# Minibinder mutations at the interface with a LOG family protein

The target is a LOG family protein from Ignisphaera aggregans.

Target sequence: MYYVSIAAYSGHVGENHREAVTRLLDRLRFLCNDIAIVVGGYEGLMKHVVDVALSMGLKVIIIPPIEWEDREFPKQAIVVKTGTTFTVRSIFIVHTSDALIAVGGGSGSLHEILAAYSEGKPVYVLVGTGLPTDMLEKLPDRIDYRIVSSIKKYYDPEELVRDLCVGLLKSKKN

Starting binder sequence: MSITVQELIFMLRLLIQHFIKTPGGVEFAVEFIKYTLKENPEMVDDYKNDPEVKRVLKAMEEKTGVDFSKLF

Co-folded model of the target and the binder:
């Protein structure tokens, strides 16, 4: 089982952006095997990710911050209640993950991207979203050569997923 | 949701550790700080007056020659 976290905006996005994320999830289901999706909440674009992933039969794990633990979540999702605030909760998301996809977001997504890179987790970022995560285009893919990881930027959701799924196979050799 | 002082410190420390010396790293740090201040105007005094934020910004300046405290 590979754990793929998806960092997403907690607010609303345009229909073209939502459709790009739907296409990303469809390609992920088709091109990767034996994956679970990890998401930090159930609002805005995060809600779209969860709903689409569940509709496609993907396993979904939600790790909300304590501020959101009393919200309603889909019965098909596995909800992990850490009792921790946003920052500490995000450390659990990153550490559990084999890879992180950022599909466009704000400060929470930026936090998880940088933390995932710091833990040596591969990071794949959808850019051209008009959201703050687009600022990652200012950085090269390989930042600190002492860490065997990257922050790769993609305009095309399918190219992102192809690289991710290949990368997962290379990272787990048993 | 507002970015806390602790969250800002955490992010700035990651910038120092991994990103600040890379091509585009200073430009990324400037844009990140401007974004944080713009989205959290009620927190600006808390950020700039925090002793740990001041220490981290000083460390960033020592590595880059750029005074990031001027963004505040």
């Amino acid at each position: 089982m590979y754990y793929v976290s998806i960092a997403a905006y907690s607010g609303h996005v345009g229909e073209n952006h939502r459709e790009a994320v739907t296409r990303l999830l469809d390609r992920l289901r088709f091109l990767c095997n034996d994956i679970a999706i990890v998401v930090g909440g159930y609002e805005g674009l995060m809600k779209h990710v969860v709903d689409v992933a569940l509709s496609m039969g993907l396993k979904v794990i939600i790790i909300p911050p304590i501020e959101w633990e009393d919200r309603e979540f889909p019965k098909q999702a596995i909800v992990v209640k850490t009792g921790t605030t946003f920052t500490v909760r995000s450390i659990f998301i990153v550490h559990t993950s084999d890879a992180l996809i950022a599909v466009g977001g704000g400060s929470g997504s930026l936090h998880e991207i940088l933390a995932a890179y710091s833990e040596g987790k591969p990071v794949y970022v959808l850019v051209g979203t008009g959201l703050p995560t687009d600022m990652l285009e200012k950085l090269p893919d390989r930042i600190d050569y002492r860490i065997v990881s990257s922050i790769k930027k993609y305009y095309d959701p399918e190219e992102l997923v192809r690289d991710l799924c290949v990368g997962l196979l290379k990272s787990k050799k048993n | 949701m507002s970015i806390t002082v602790q969250e800002l410190i955490f992010m700035l420390r990651l910038l120092i550790q991994h990103f600040i010396k890379t091509p585009g790293g200073v430009e990324f740090a400037v844009e990140f700080i401007k974004y944080t201040l713009k989205e959290n105007p009620e927190m600006v005094d808390d950020y700039k007056n925090d002793p740990e934020v001041k220490r981290v910004l000083k460390a960033m300046e020592e590595k880059t020659g750029v005074d990031f405290s001027k963004l505040f």

All structures and binding changes here come from a structure prediction model and its scoring of the interface, not from experiments.

## Q17L and F28Y

The first design combines Q17L in binder helix 1 with F28Y in helix 2, and predicted affinity falls sharply. Originally, Q17 only grazes target D144 and R146, while F28 sits among target L114, M135, L136 and L139. The mutant cannot be placed reliably, so its contacts are unknown. Burying a hydroxyl in that hydrophobic patch is a plausible cost, although the two mutations are not separated. The starting binder remains the baseline.

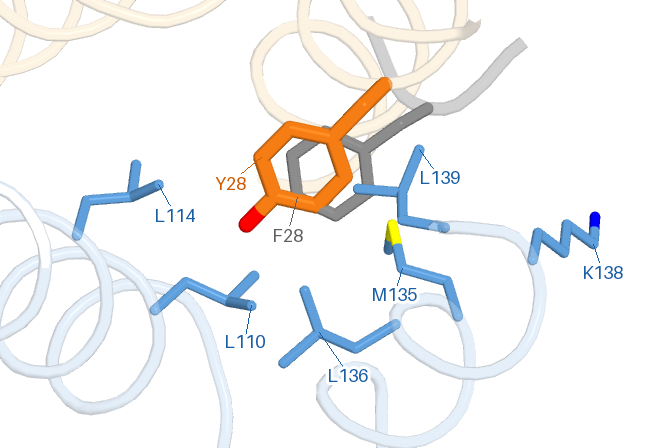
F28Y beside target L114, M135, L136 and L139, with the old side chain gray, the new one orange and target residues blue. Dashes in these pictures mark polar contacts in a single prediction; a bond that most other predictions lack is treated as absent in the text.

## F19Y, F28L and Y35N

Together, F19Y, F28L and Y35N are predicted to be very harmful, and none is kept. In the baseline, F19 in helix 1 meets target L114, Y117, L139, I143 and I151, while Y35 in helix 2 covers target G106, S107, L110, P132 and M135. No dependable binding geometry emerges for the mutant. Adding polarity at both sites while shrinking binder F28 may disrupt too much of the hydrophobic face.

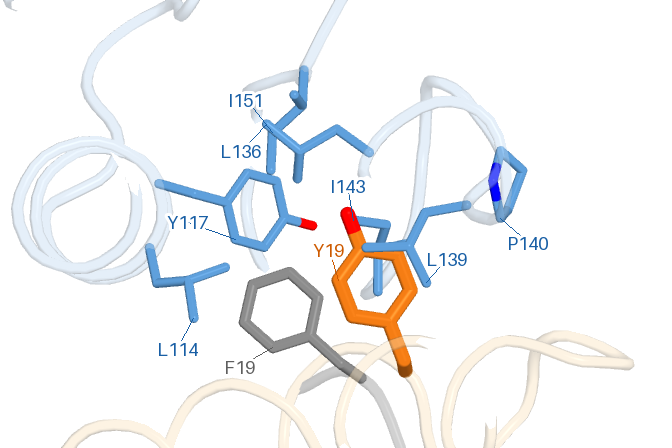
F19Y, overlaid on the earlier design's pose, near target L114, Y117, L139, I143 and I151.

## E7T and F72L

With E7T and F72L, the design is superior by the score and becomes the baseline. T7 in helix 1 preserves the glutamate's hydrogen bond to target T87 and adds contact with target H111, suggesting that a short polar side chain suffices here. Binder position 72, at the C terminus, has no persistent target contact before or after, though an indirect contribution remains possible.

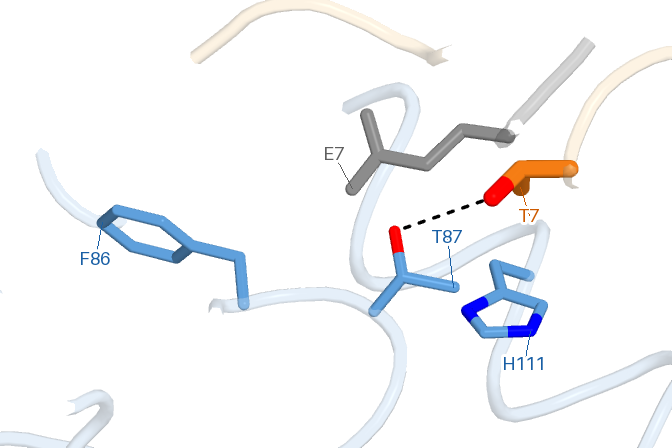
E7T with target F86, T87 and H111.

## F19V, E27M and Y35K

The combination of F19V, E27M and Y35K is far inferior by the score, so the baseline stands. Binder F19 and Y35 both cover largely nonpolar target surface, whereas E27 in helix 2 only skims target K138. The mutant has no trustworthy modelled placement. A lysine charge near target L110, P132 and M135 could be costly, but the loss cannot be assigned to one mutation.

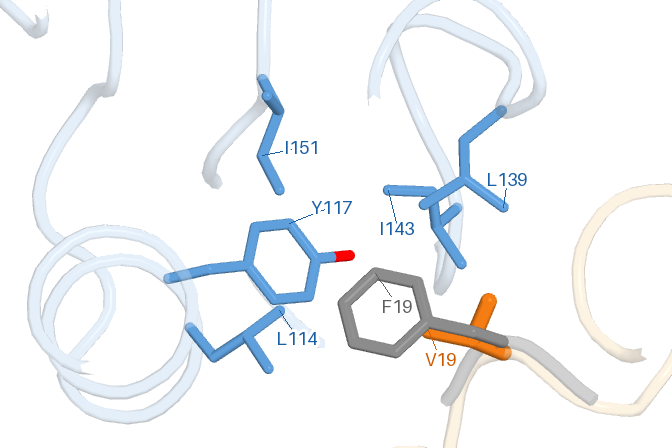
F19V, superimposed on the earlier design's pose, with target L114, Y117, L139, I143 and I151.

## I3F, E31D and L37A

Predicted affinity rises with I3F, E31D and L37A, and all three are carried forward. In the binder's N-terminal loop, F3 keeps contact with target S107 and also reaches target H111. D31 in helix 2 retains the salt bridge to target K138, and binder position 37 stays off the interface.

Elsewhere, hydrogen bonds form from the binder's Q17 backbone to target R146 and from binder T22 to the target I143 backbone, while binder Y35 loses its bond to target S107. The gain may therefore reflect small adjustments across the interface.

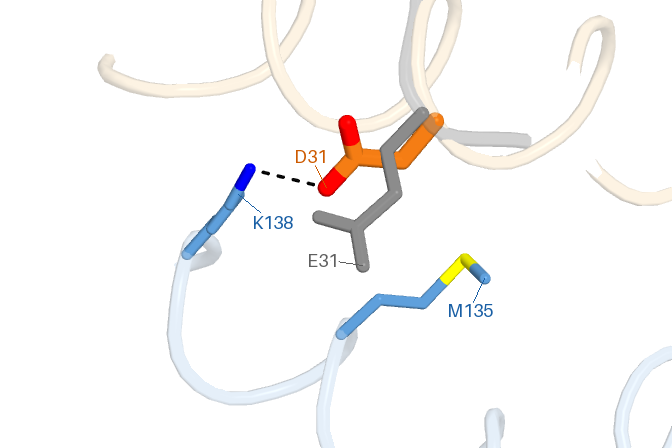
E31D next to target M135 and K138.

## H18R and E39L

H18R with E39L is predicted to be strongly harmful, and the pair is dropped. H18 in helix 1 lies against target Y117 and I147 and hydrogen-bonds to target D144. Arginine makes a salt bridge with that aspartate, but it loses the tyrosine contact and brings positive charge close to target R146. Position 39 in helix 2 only brushes target S107 in either form, so the contacts suggest, without proving, that histidine's fit is the main loss.

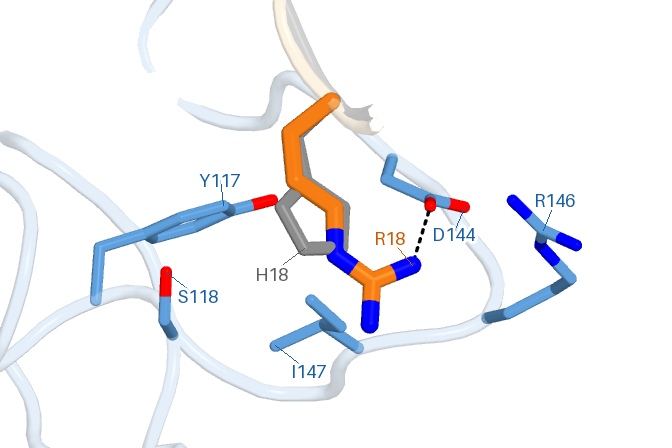
H18R among target Y117, D144, R146 and I147.

## M11S, T22I and G24A

The set M11S, T22I and G24A is predicted to be helpful and enters the baseline. In helix 1, S11 trades methionine's contacts with target L110, H111 and L114 for a hydrogen bond to that histidine. In the binder loop, I22 gives up a hydrogen bond but stays against target P140 and I143, whose nonpolar side chains may suit it better. A24 remains at the interface margin and could stabilize helix 2, since alanine favors helices more than glycine does.

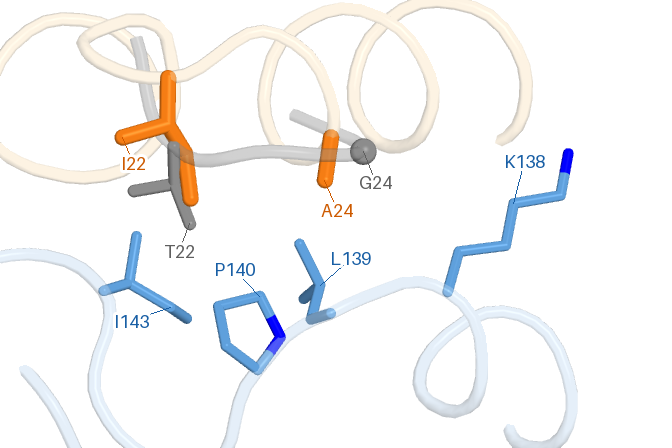
T22I and G24A near target K138, L139, P140 and I143.

## Q17K and Y35L

Adding Q17K and Y35L raises predicted affinity, and both are retained. Binder position 17 bonds to target R146 through its backbone, an interaction that survives the new side chain. L35 keeps tyrosine's contacts with target S107, P132 and M135 but not G106, and binder T36 loses a hydrogen bond to target S107. An aromatic ring thus appears unnecessary at position 35, although the contacts do not explain the improvement.

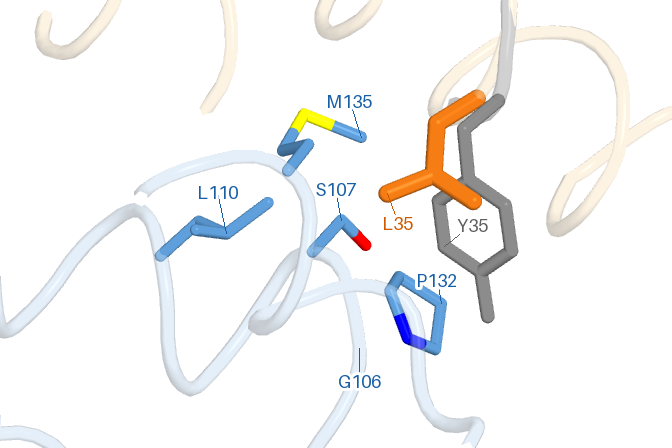
Y35L with target G106, S107, L110, P132 and M135.

## K17E and K21N

K17E and K21N are predicted to be harmless but bring no clear gain, leaving the baseline unchanged. Binder E17 adds a salt bridge to target R146, and N21 in the loop removes a positive charge near the same arginine. Both look electrostatically favorable. However, binder H18 loses a hydrogen bond to target S118, which may offset any benefit.

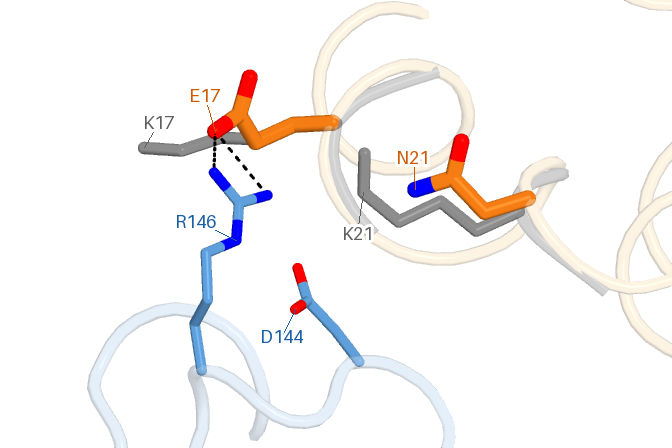
K17E and K21N beside target D144 and R146.

## H18Q and E39A

Predicted affinity falls steeply with H18Q and E39A, so neither is adopted. Binder Q18 occupies much the same site as histidine but lacks its hydrogen bonds to target S118 and D144. In this baseline, binder E39 hydrogen-bonds to target S107, which the alanine side chain cannot do. The bond from the binder's K17 backbone to target R146 also disappears. Lost polar contacts probably explain the decline, with each mutation's share unresolved.

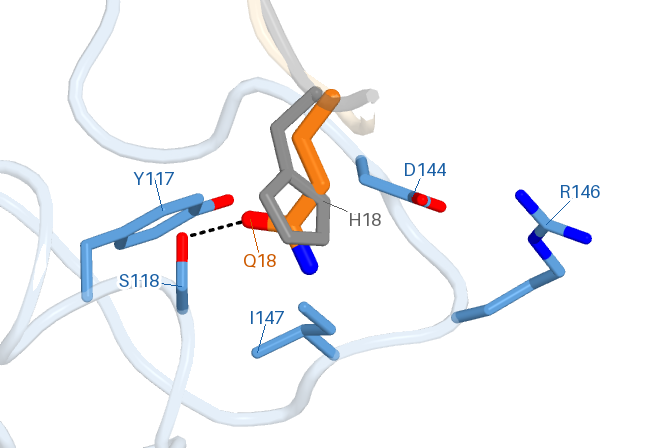
H18Q with target Y117, S118, D144, R146 and I147.

## Q6E, F10M and N40H

The design carrying Q6E, F10M and N40H is superior by the score and replaces the baseline. In helix 1, E6 turns a marginal contact with target T87 into a firmer one and hydrogen-bonds to target T85. Binder M10 stays against target H111 while exchanging target I91 for T87. H40, in the loop after helix 2, gains a hydrogen bond to target S107. The new bonds may outweigh the lost contact between binder F3 and target H111.

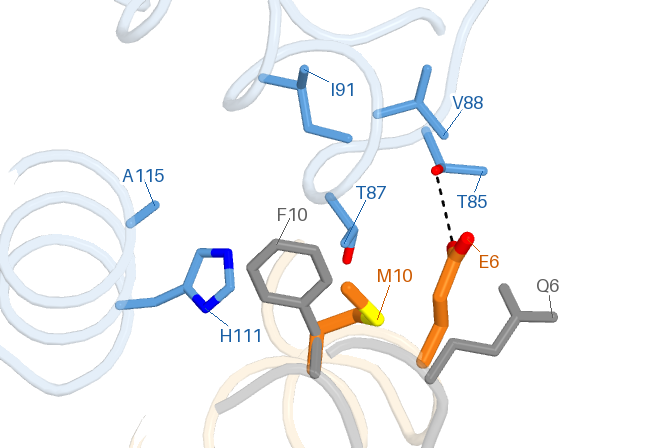
F10M and Q6E near target T85, T87, I91 and H111.

## K17L, F19V and F32A

K17L, F19V and F32A leave predicted affinity about level, and the baseline is kept. Binder L17 preserves the backbone bond to target R146. V19 still meets target L114 and L139 but no longer reaches Y117, I143 or I151, and A32 in helix 2 largely withdraws from target L110. New contacts from binder L35 and T36 to target G106 and S107 may compensate. This tolerance suggests that F19V alone does not account for the earlier loss alongside E27M and Y35K, although the background differs.

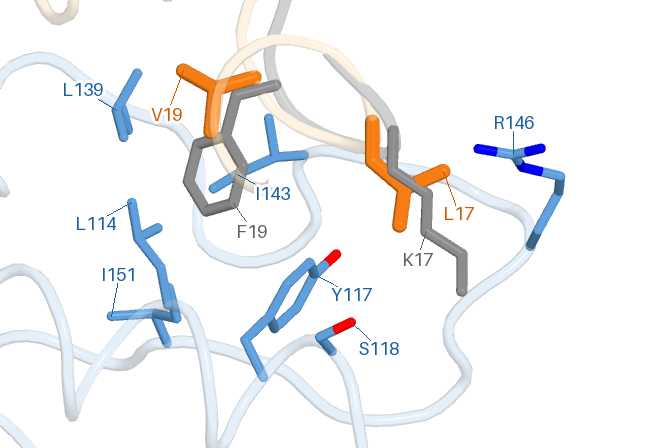
F19V and K17L with target L114, Y117, L139, I143, R146 and I151.

## S11Q, A24L and L35F

With S11Q, A24L and L35F, the design is inferior by the score and is set aside. Each larger binder side chain gains contact: Q11 with target L114, L24 with target P140 and F35 with target L110. Meanwhile, binder E6 loses target T85 and T87, and binder F3 loses target G108. The added bulk may shift the binder enough to loosen its N-terminal end.

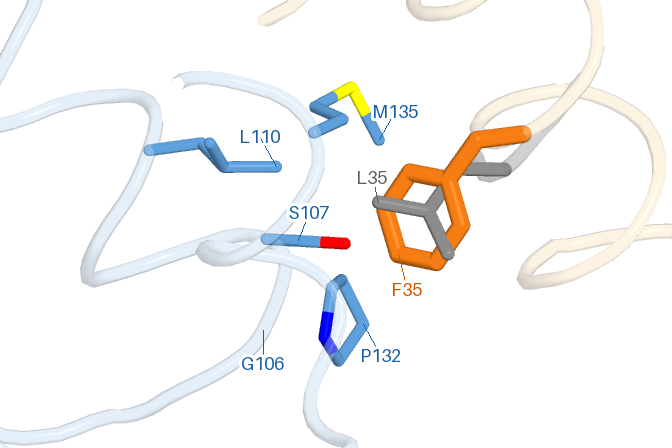
L35F beside target S107, L110, P132 and M135.

## K17L and A24I

The pair K17L and A24I is predicted to be harmless, without displacing the baseline. Binder L17 again keeps the backbone bond to target R146, and I24 rests against target K138 and L139, which alanine scarcely reaches. In what may be an even trade, binder F19, K21 and I22 lose contact with target I151, D144 and P140, respectively.

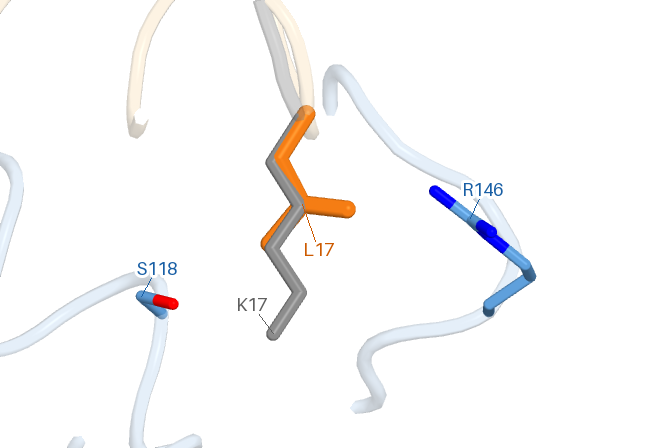
K17L near target S118 and R146.

## F3M, K21N and I22T

Predicted affinity is essentially unchanged by F3M, K21N and I22T, and they are not carried forward. Binder M3 keeps target S107 but loses G108. N21 and T22 make no lasting target contact, giving up target D144, P140 and I143 while removing a like charge near target R146. These loop contacts seem either dispensable or balanced by the reduced repulsion.

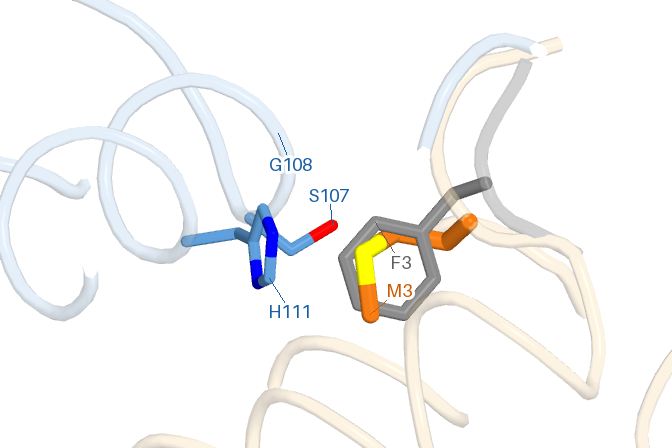
F3M with target S107, G108 and H111.

## Final design

The best design is the baseline established by Q6E, F10M and N40H. It also carries I3F, E7T, M11S, Q17K, T22I, G24A, E31D, Y35L, L37A and F72L. It is far superior to the start by the score, and its interface is predicted with confidence.

Final binder sequence: MSFTVETLIMSLRLLIKHFIKIPAGVEFAVDFIKLTAKEHPEMVDDYKNDPEVKRVLKAMEEKTGVDFSKLL

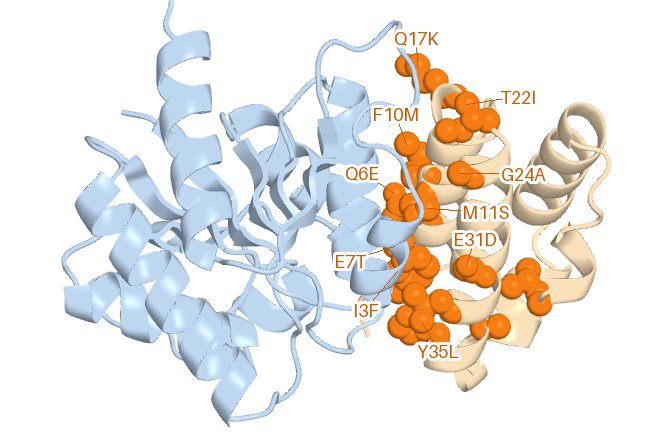
The whole final complex, with the target pale blue, the binder pale orange and side chains that differ from the start as orange spheres.

## What the target wants from a binder

The predictions favor a hydrophobic face on two helices, with binder L14, L15, F19, F28, F32 and L35 covering the target surface around L110, L114, M135 and L139. Phenylalanine is the safest choice at binder position 28 and leucine at 35, while 19 and 32 can accept smaller nonpolar residues in at least one background.

Around this core, the predictions favor specific polar pairings: binder H18 with target S118 and D144, E6 and T7 with target T85 and T87, S11 with target H111, D31 with target K138, and E39 and H40 with target S107. Binder position 17 bonds through its backbone and accepts varied side chains, and positions 3, 21 and 22 also allow some variation.

Because mutations are always grouped, the warnings are inferences. The predictions disfavor replacing binder F28, replacing H18 and E39 together, placing asparagine or lysine at 35, and enlarging 11, 24 and 35 at once. Extra local contact does not reliably raise predicted affinity when contacts elsewhere are lost.